Mutating an antibody against a Hymenobacter DUF4296 protein

The target was a DUF4296 domain-containing protein from the bacterium Hymenobacter. The site of interest was a largely helical surface with a mix of aromatic, aliphatic and charged side chains.

Target sequence: MLVSALLSALLLTASACQKTDEVPAPAQLLPPDKMVNLLVELHTLEARVESAGLTPDSSRALFRQEQKKIYWRHEVSDSTFTQSFRYYAIQGQELNKLYKSVVDSLATLEK

The binder was an antibody Fv, starting from these heavy and light variable domains: VH: QVQLVQSGAEVKKPGSSVKVSCKASGYTGRFAAIHWVRQAPGQGLEWMGIISRYFGVAYYNQRFKGRVTITADESTSTAYMELSSLRSEDTAVYYCARSFGVGSPLDYWGQGTLVTVSS VL: DIVMTQTPLSLSVTPGQPASISCRSSQSVLYSNGINYLHWYLQKPGQSPQLLIYKASNRASGVPDRFSGSGSGTDFTLKISRVEAEDVGVYYCMQSLESPPTFGQGTKLEIK

The predicted pose of the binder on its target:
């Protein structure tokens, strides 16, 4: 109940009247270049897991196992990454800018 | 291979709310985004908002601010769009659509859900 | 918001003849990475929209090569080299450079 209400209040507050920093930046905000690198690796991982022909349960298990390795190499916690993602998402245009770099990097890796 | 299946048509009174579901079948990835787009009868397409399924983070077209809530239940691979304080001009077909990520094109679409708001 | 304007809003084409649909944006959709964030969709009668062209000129999987997209910045064109009966529907352009993504008004293609 409290977690649900807090998340709803945060999203509603961010949606209501603001385009600026009503929600403060997390203490360990990942900079844009780190966010892009993590998202590229995680999207690449998802694509490989999706193409592997596994059951849904096996796909989720494999993704989690490999995700932990990605976090370890980047020295990032799931909490820090999630909080950073939410911060950029609230501002709309910032998350959109990150994903342009993500998509560009993924296209380069395909070719 | 990926399919988005939406809940059935609804008839609503002005001032009420509607909640439309969108279930993904097949593996769609945890970071794929689900968008909601509506189409009034004989009209074009209007983007309403987006949710990141993994993070549970949603954001909206400012036009709908305060009236639309987009949520996701990862355990059932289902996204939801709720529109409150319905008006007759909210009569439309409501689509969910997937993108690979934010800013990517909408590559898979649900079948659409007709919501009729009659006074 | 970026306004997307399509012309014509309707066209009627004899089978086997070419068709051309224009999309103009109120501001450039070309990003500094050299990519135009402009996409084309077809909504066939009674169906959901389907992706035809992404990033101005790339055909989506399964789209016949008679469909081509071109343009940059603010002016974009979808061409169908030989219209077939199955091409009937409403064509929409969409920009995804900025939030909110916005669509053109649609171009209805009919067979004469």
């Amino acid at each position: 109940m409290l977690v649900s209400a807090l998340l709803s209040a945060l999203l509603l507050t961010a949606s209501a009247c603001q385009k600026t920093d009503e929600v403060p930046a997390p203490a360990q905000l990942l900079p844009p270049d780190k966010m892009v690198n993590l998202l590229v690796e995680l999207h690449t991982l998802e694509a490989r897991v999706e193409s592997a022909g596994l059951t849904p349960d096996s796909s989720r298990a494999l993704f989690r196992q490999e995700q932990k390795k990605i976090y370890w190499r980047h020295e990032v916690s799931d909490s820090t990454f999630t909080q950073s993602f939410r911060y950029y998402a609230i501002q709309g245009q910032e998350l959109n800018k990150l994903y342009k770099s993500v998509v560009d990097s993924l296209a380069t890796l395909e070719k | 291979q990926v399919q988005l299946v939406q809940s059935g048509a609804e008839v609503k009174k002005p001032g009420s709310s509607v909640k439309v579901s969108c279930k993904a079948s097949g593996y769609t990835g945890r970071f794929a985004a689900i968008h909601w787009v509506r189409q009034a009868p004989g009209q074009g397409l209007e983007w309403m908002g987006i949710i990141s399924r993994y993070f549970g983070v949603a954001y909206y077209n400012q036009r709908f601010k305060g009236r639309v809530t987009i949520t996701a239940d990862e355990s059932t691979s289902t996204a939801y769009m709720e529109l409150s304080s319905l008006r007759s001009e909210d009569t439309a077909v409501y689509y969910c659509a997937r993108s690979f990520g934010v800013g990517s094109p909408l590559d898979y679409w649900g079948q659409g859900t007709l919501v009729t708001v009659s006074s | 918001d970026i306004v997307m304007t399509q012309t014509p809003l309707s066209l009627s084409v004899t089978p086997g003849q070419p068709a051309s649909i224009s999309c103009r944006s109120s501001q450039s959709v070309l990003y500094s990475n050299g990519i135009n964030y402009l996409h084309w969709y077809l909504q066939k009668p009674g169906q959901s929209p389907q992706l035809l062209i992404y990033k101005a000129s790339n055909r989506a999987s399964g789209v016949p090569d008679r469909f081509s997209g071109s343009g940059s910045g603010t002016d974009f064109t979808l061409k169908i080299s030989r219209v077939e009966a199955e091409d009937v529907g409403v064509y929409y352009c969409m920009q995804s450079l900025e939030s909110p993504p916005t669509f053109g008004q649609g171009t209805k293609l009919e067979i004469k």

All structures and binding effects here came from computation, not measurement. Antibody residues are marked heavy or light and numbered sequentially along each chain. Each step was built on the current lead, meaning the best design up to then, and compared with it.

Step 1. Heavy Phe100→Thr changed CDR-H3. The starting antibody could not be placed reliably on the target, so its contacts were unknown. The mutation was evaluated for binding, and the predicted call was unfavorable. The variant could not be placed either, which left the loss unexplained.

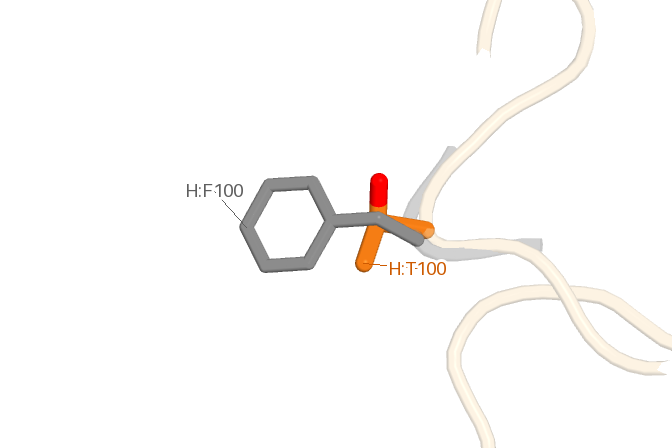
Heavy Phe100→Thr, with the old side chain gray and the new one orange; target residues, blue in close-ups, are too distant to appear here. Each close-up shows one of several predicted models, with close polar atoms joined by dashes; some don't hold up in repeat predictions, and the text doesn't count them.

Step 2. Heavy Phe31→Pro/light Leu97→Tyr altered CDR-H1 and CDR-L3, again with no known contacts. The pair was flagged for lower predicted affinity and dropped. Proline can distort a loop, but without a dependable complex neither mutation could be blamed.

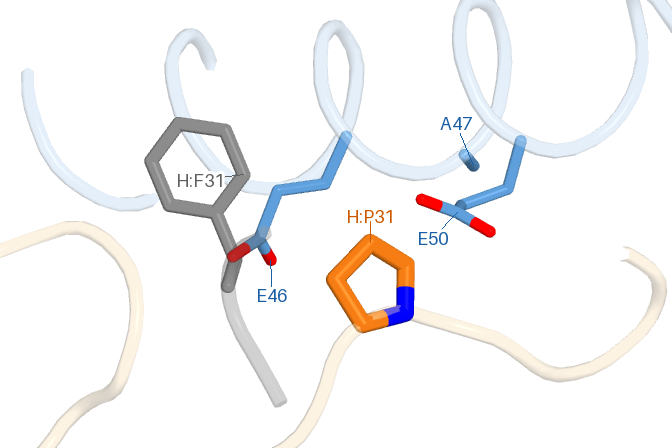
Heavy Phe31→Pro, with the old binder overlaid on the new pose near target Glu46, Ala47 and Glu50.

Step 3. Light Tyr31→Arg exchanged a CDR-L1 ring, its partners unknown, for a positive charge. The antibody carrying it underperformed the current lead in modelled binding. Its placement remained uncertain and offered no explanation.

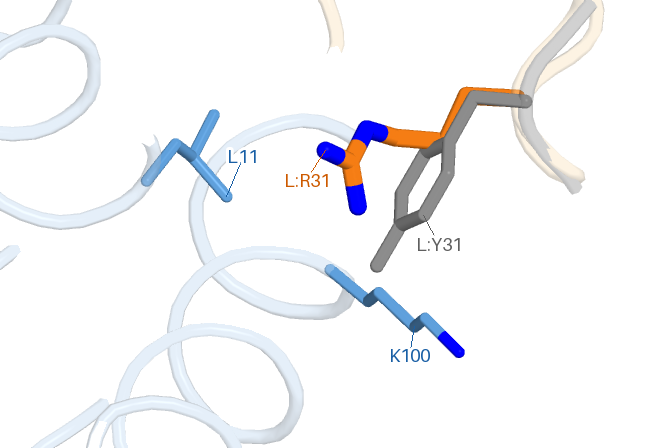
Light Tyr31→Arg, with the old binder overlaid on the new pose near target Leu11 and Lys100.

Step 4. Heavy Arg30→Ile/light Asn33→Gly removed polar side chains from CDR-H1 and CDR-L1, neither with an established partner. For predicted binding, the pair was detrimental. No trustworthy complex emerged to show why, and the starting design remained the current lead.

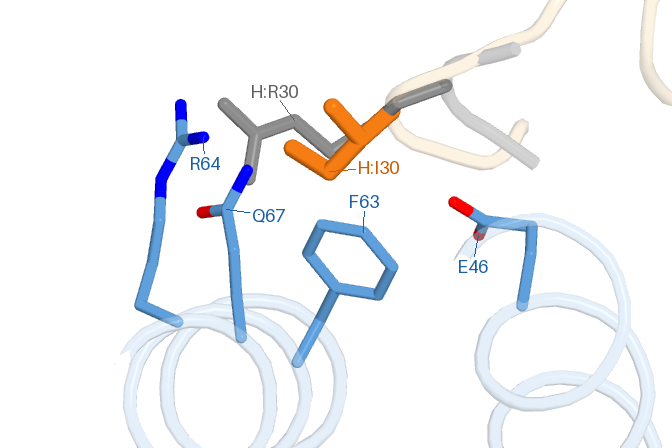
Heavy Arg30→Ile with target Glu46, Phe63, Arg64 and Gln67.

Step 5. Heavy Gly101→Met added a long, nonpolar side chain at a CDR-H3 position with no known contacts. As modelled, it appeared to enhance binding greatly, and the variant became the current lead. The antibody now had a well-defined placement, with heavy Met101 nestled against target His43, Tyr99, Val103 and Leu106. Flexible methionine probably fitted this largely hydrophobic patch, supplying an anchor that glycine could not.

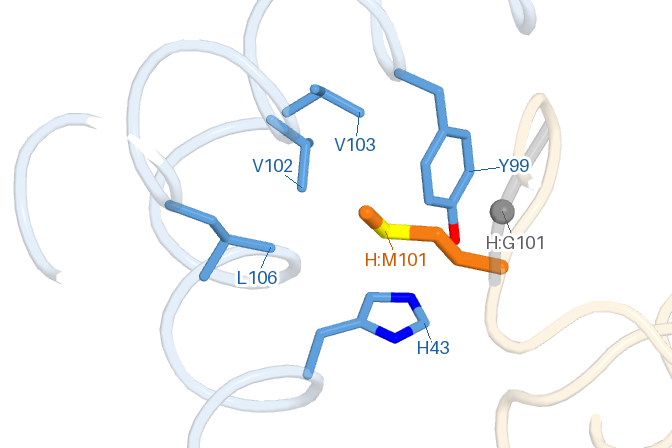
Heavy Gly101→Met with target His43, Tyr99, Val102, Val103 and Leu106.

Step 6. Heavy Phe100→Gly removed a ring that now lay against target His43, Glu46, Ala47 and Glu50. Predicted affinity fell relative to the current lead. Glycine only grazed target His43, and the losses elsewhere included the salt bridge from heavy Arg98 to target Glu50. The ring seemed both to cover the helix and to steady its neighbors, and it stayed.

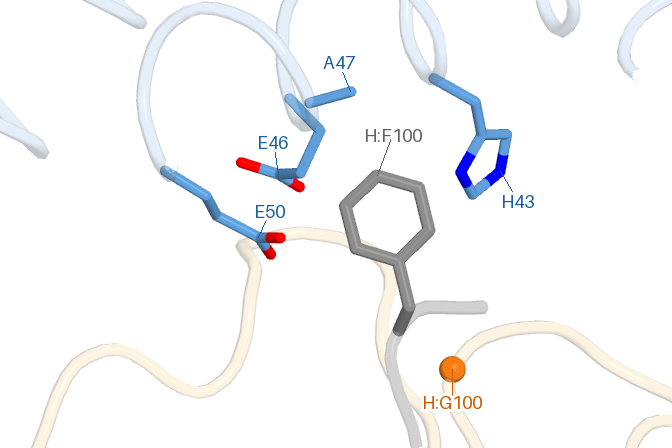
Heavy Phe100→Gly with target His43, Glu46, Ala47 and Glu50.

Step 7. Heavy Arg30→Ile/heavy Val57→Thr changed CDR-H1 and CDR-H2. The arginine had touched target Phe63, hydrogen-bonded to Gln67 and, through its backbone, to Glu46, and sat near the like-charged Arg64. The valine had rested on target Arg86. The predicted call on binding was roughly neutral, so the pair was not kept. Isoleucine retained the backbone bond and met target Arg60, Phe63 and Arg64, while threonine touched target Ala89. Relief of charge repulsion may have been offset by the lost Gln67 bond or by the threonine.

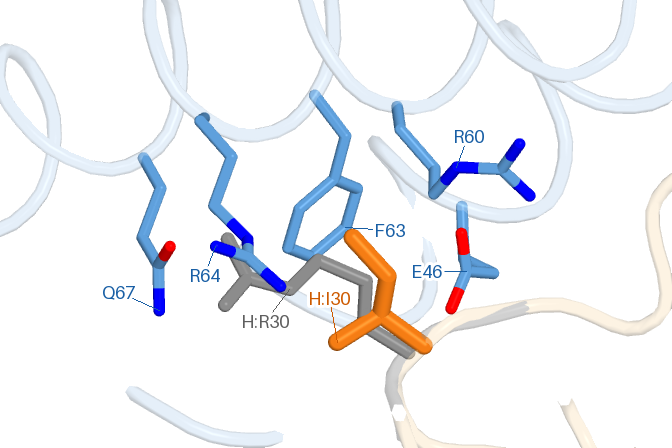
Heavy Arg30→Ile with target Glu46, Arg60, Phe63, Arg64 and Gln67.

Step 8. Heavy Tyr54→Asn shortened a CDR-H2 residue that had hydrogen-bonded to target Gln67 and Asp78 and leaned on the latter. Computed affinity went down, and the tyrosine stayed. Asparagine found no lasting partner, and light Ile35 lost touch with target Val103. Although asparagine can form hydrogen bonds, it probably lacked the reach.

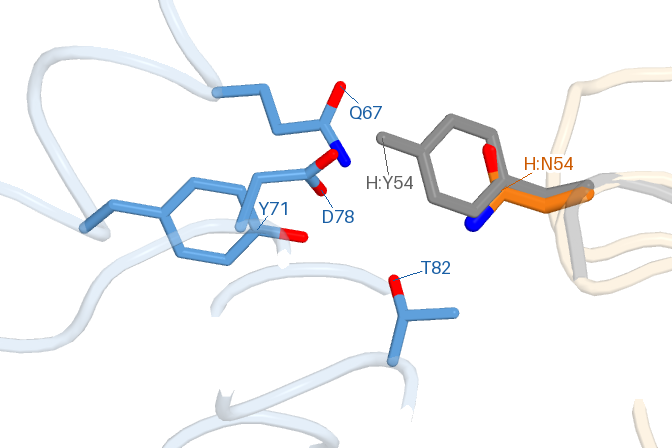
Heavy Tyr54→Asn with target Gln67, Tyr71, Asp78 and Thr82.

Step 9. Heavy Arg30→Ile/light Ser99→Gln replaced the arginine near target Arg64 again, along with a CDR-L3 serine whose backbone bonded to target Gln93. This antibody outperformed the current lead in predicted binding and took its place. Both positions kept their backbone bonds, isoleucine lay against target Arg60 and Phe63, and heavy Val57 gained contact with target Ala89. Removing a positive charge beside target arginines plausibly helped, but neither mutation was tested alone, so the credit belonged to the pair.

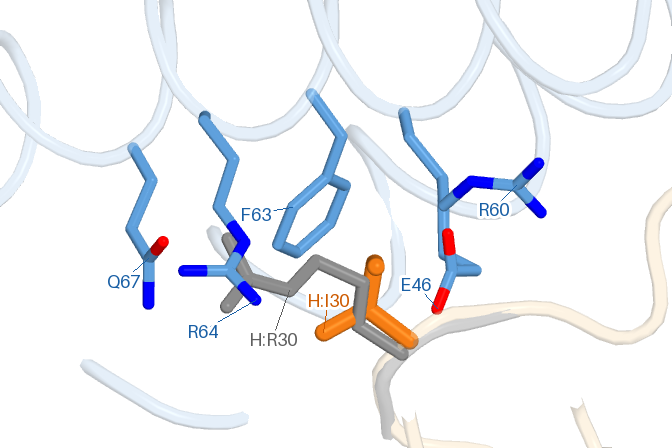
Heavy Arg30→Ile among target Glu46, Arg60, Phe63, Arg64 and Gln67.

Step 10. Heavy Val102→Leu/light Asn36→Ile changed a CDR-H3 valine touching target Tyr99 and a CDR-L1 asparagine with no persistent target contact. For modelled binding, the pair was beneficial, and both were carried forward. Leucine reached target Leu95 and Asn96 as well as Tyr99, and heavy Tyr59 gained a hydrogen bond to the backbone of target Ala89. The longer leucine offered the simplest explanation, though light Ile36, still without a partner, could have acted indirectly.

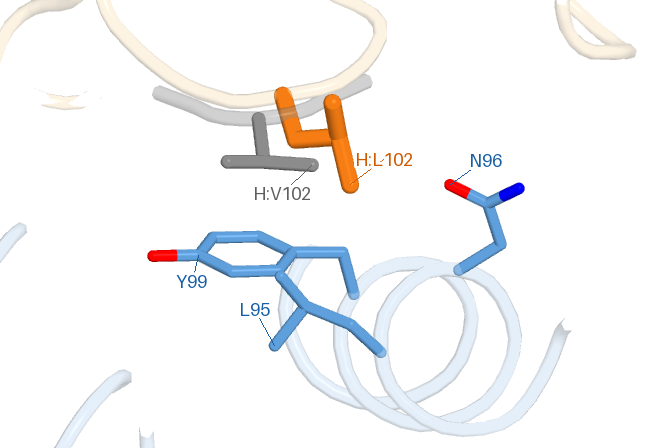
Heavy Val102→Leu with target Leu95, Asn96 and Tyr99.

Step 11. Heavy Phe55→Met replaced a CDR-H2 residue that sat against target Phe81, Thr82 and Phe85 and made a backbone hydrogen bond to Arg86. In the model it appeared to impair binding severely, and it was discarded. Methionine lay on target Phe85, Arg86 and Ala89 instead, and heavy Tyr54 lost its bond to target Asp78. This aromatic patch seemed to need a broad, rigid ring, beyond mere hydrophobicity.

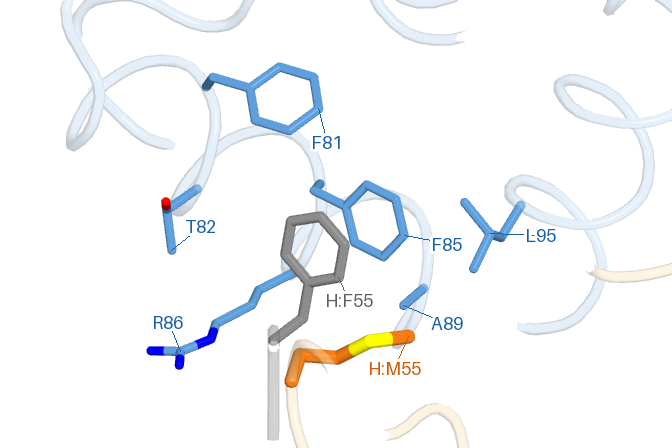
Heavy Phe55→Met with target Phe81, Thr82, Phe85, Arg86 and Ala89.

Step 12. Heavy Tyr27→Phe/light Leu97→Ile made two conservative swaps. The tyrosine had hydrogen-bonded to target Glu46 and also touched Val49, Glu50, Ser59 and Arg60; the leucine had held target Lys100 by packing and a backbone bond. Predicted affinity fell sharply, and the current lead stood. Phenylalanine lost the Glu46 bond and the Arg60 contact, while isoleucine kept only its backbone bond. The missing hydroxyl was a likely cause, but the altered branching may have mattered too.

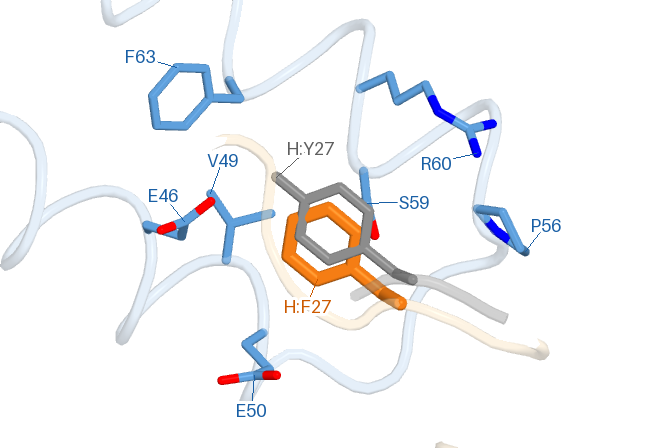
Heavy Tyr27→Phe with target Glu46, Val49, Glu50, Ser59 and Arg60.

Step 13. Light Pro101→Gly replaced a CDR-L3 proline that had no stable contact with the target. The predicted call on binding was favorable, making this the current lead. Glycine found no stable contact either. Heavy Ser52 gained packing against target Phe85, while heavy Tyr59 let go of target Ala89 and Leu95. Those trades did not clearly explain the gain, though a more flexible loop may have let its neighbors settle.

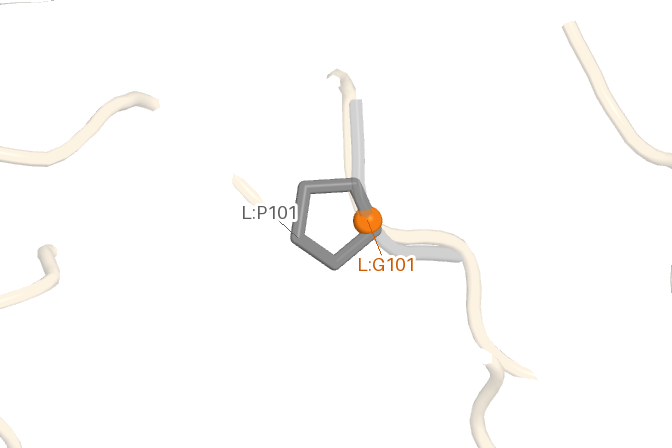
Light Pro101→Gly, with no target residue near enough to draw.

Step 14. Heavy Phe100→Thr/light Leu97→Ser shrank the residues lying on the target's His43 to Glu50 stretch and on its Lys100, respectively. The pair was flagged for lower computed affinity and set aside. Threonine only brushed target His43, and serine made backbone bonds to target Asn96 and Lys100 without leucine's packing. Lost nonpolar contact at either position could have been responsible.

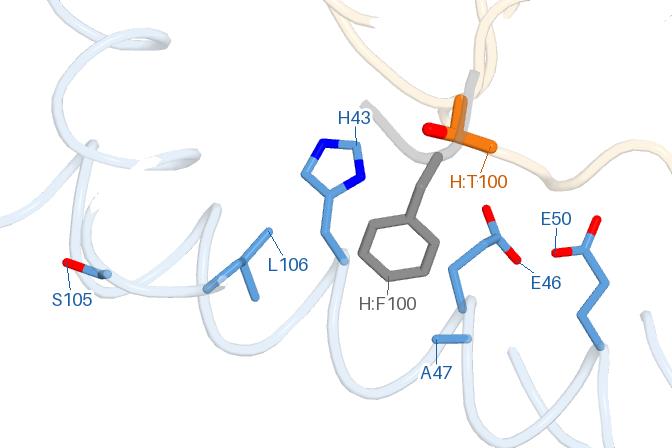
Heavy Phe100→Thr with target His43, Glu46, Ala47 and Glu50.

Step 15. Heavy Phe55→Leu/heavy Phe100→Lys removed one ring from target Phe81, Thr82 and Phe85 and another from the target's His43 helix. This antibody fell far short of the current lead in predicted binding. Leucine touched target Phe85 and Arg86, lysine formed a salt bridge with target Glu50, and heavy Tyr27 lost its hold on target Glu46. The new charge pair apparently could not repay the lost packing.

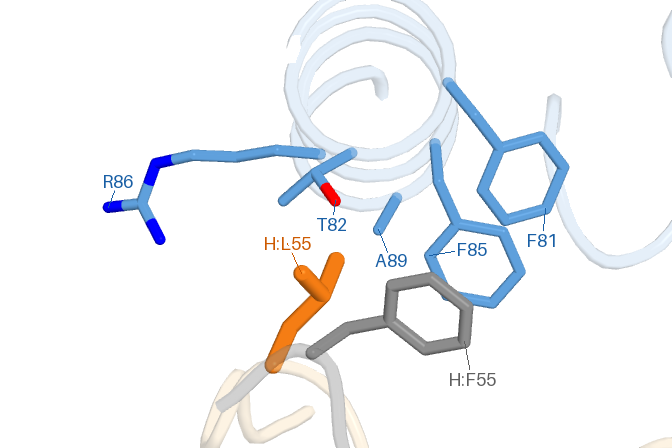
Heavy Phe55→Leu with target Phe81, Thr82, Phe85, Arg86 and Ala89.

Step 16. Heavy Met101→Lys/light Glu98→His changed the methionine, by then against target His43, Tyr99 and Val102, and a glutamate that skimmed target Asn96. For predicted binding, the pair was highly detrimental and was rejected. The antibody could no longer be placed reliably. Forcing a charge into the hydrophobic patch was the likeliest cause, although the histidine's share was unknown.

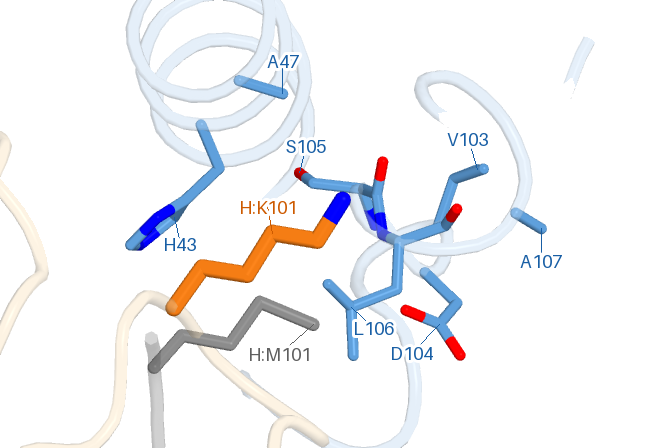
Heavy Met101→Lys, overlaid on the earlier design's pose near target His43, Ala47, Val103 and Leu106.

Step 17. Heavy Phe100→Asn put a small amide in place of the ring covering target His43, Glu46, Ala47 and Glu50. As modelled, it appeared to impair binding, and it was not kept. Asparagine scarcely reached target His43, and heavy Ile30 lost contact with target Arg64. Like glycine and threonine, it was probably too small to cover this surface.

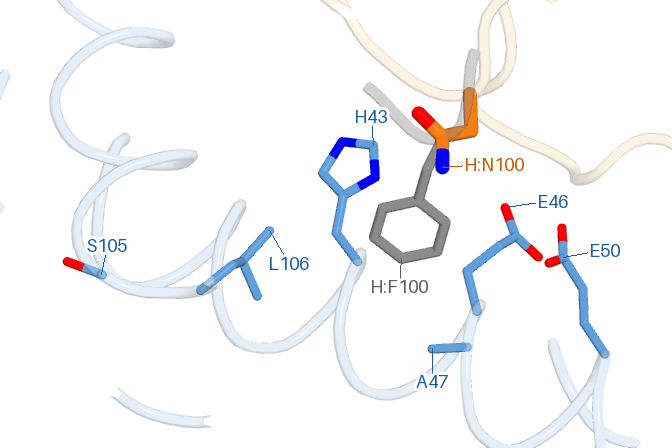
Heavy Phe100→Asn with target His43, Glu46, Ala47 and Glu50.

The best design overall came from step 13 and carried heavy Arg30→Ile/Gly101→Met/Val102→Leu and light Asn36→Ile/Ser99→Gln/Pro101→Gly. It was predicted to bind far better than the start, with a confidently modelled interface.

Final sequence: VH: QVQLVQSGAEVKKPGSSVKVSCKASGYTGIFAAIHWVRQAPGQGLEWMGIISRYFGVAYYNQRFKGRVTITADESTSTAYMELSSLRSEDTAVYYCARSFMLGSPLDYWGQGTLVTVSS VL: DIVMTQTPLSLSVTPGQPASISCRSSQSVLYSNGIIYLHWYLQKPGQSPQLLIYKASNRASGVPDRFSGSGSGTDFTLKISRVEAEDVGVYYCMQSLEQPGTFGQGTKLEIK

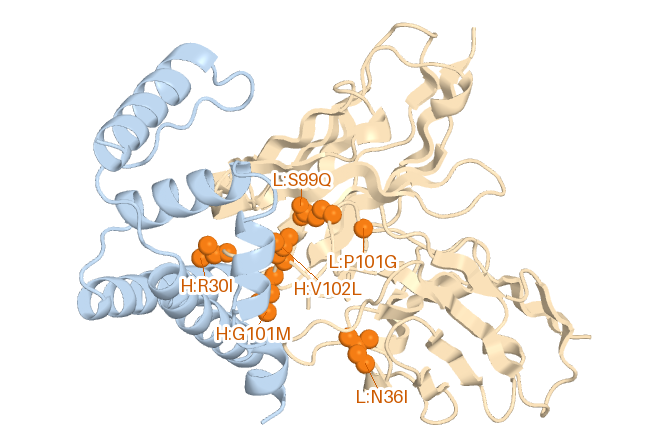
The whole final complex, with the target pale blue, the antibody pale orange and side chains that differ from the start as orange spheres.

Against this target, the predictions favored an interface carried mainly by the heavy chain. The clearest gain was methionine at heavy 101, on the patch around target His43 and Tyr99. They also favored aromatic side chains: heavy Phe100 across the His43 helix, heavy Phe55 against target Phe81 and Phe85, and heavy Tyr54 reaching target Gln67 and Asp78. Glycine was preferred to proline at light 101, apparently for indirect reasons.

On the weaker evidence of paired mutations, the predictions favored tyrosine at heavy 27 to bond with target Glu46, uncharged isoleucine at heavy 30 beside target Arg60 and Arg64, leucine at heavy 102 to reach target Leu95, and leucine at light 97 against target Lys100. They argued against shrinking the heavy-chain rings, trading them for aliphatic or charged side chains and, probably, placing a charge at heavy 101.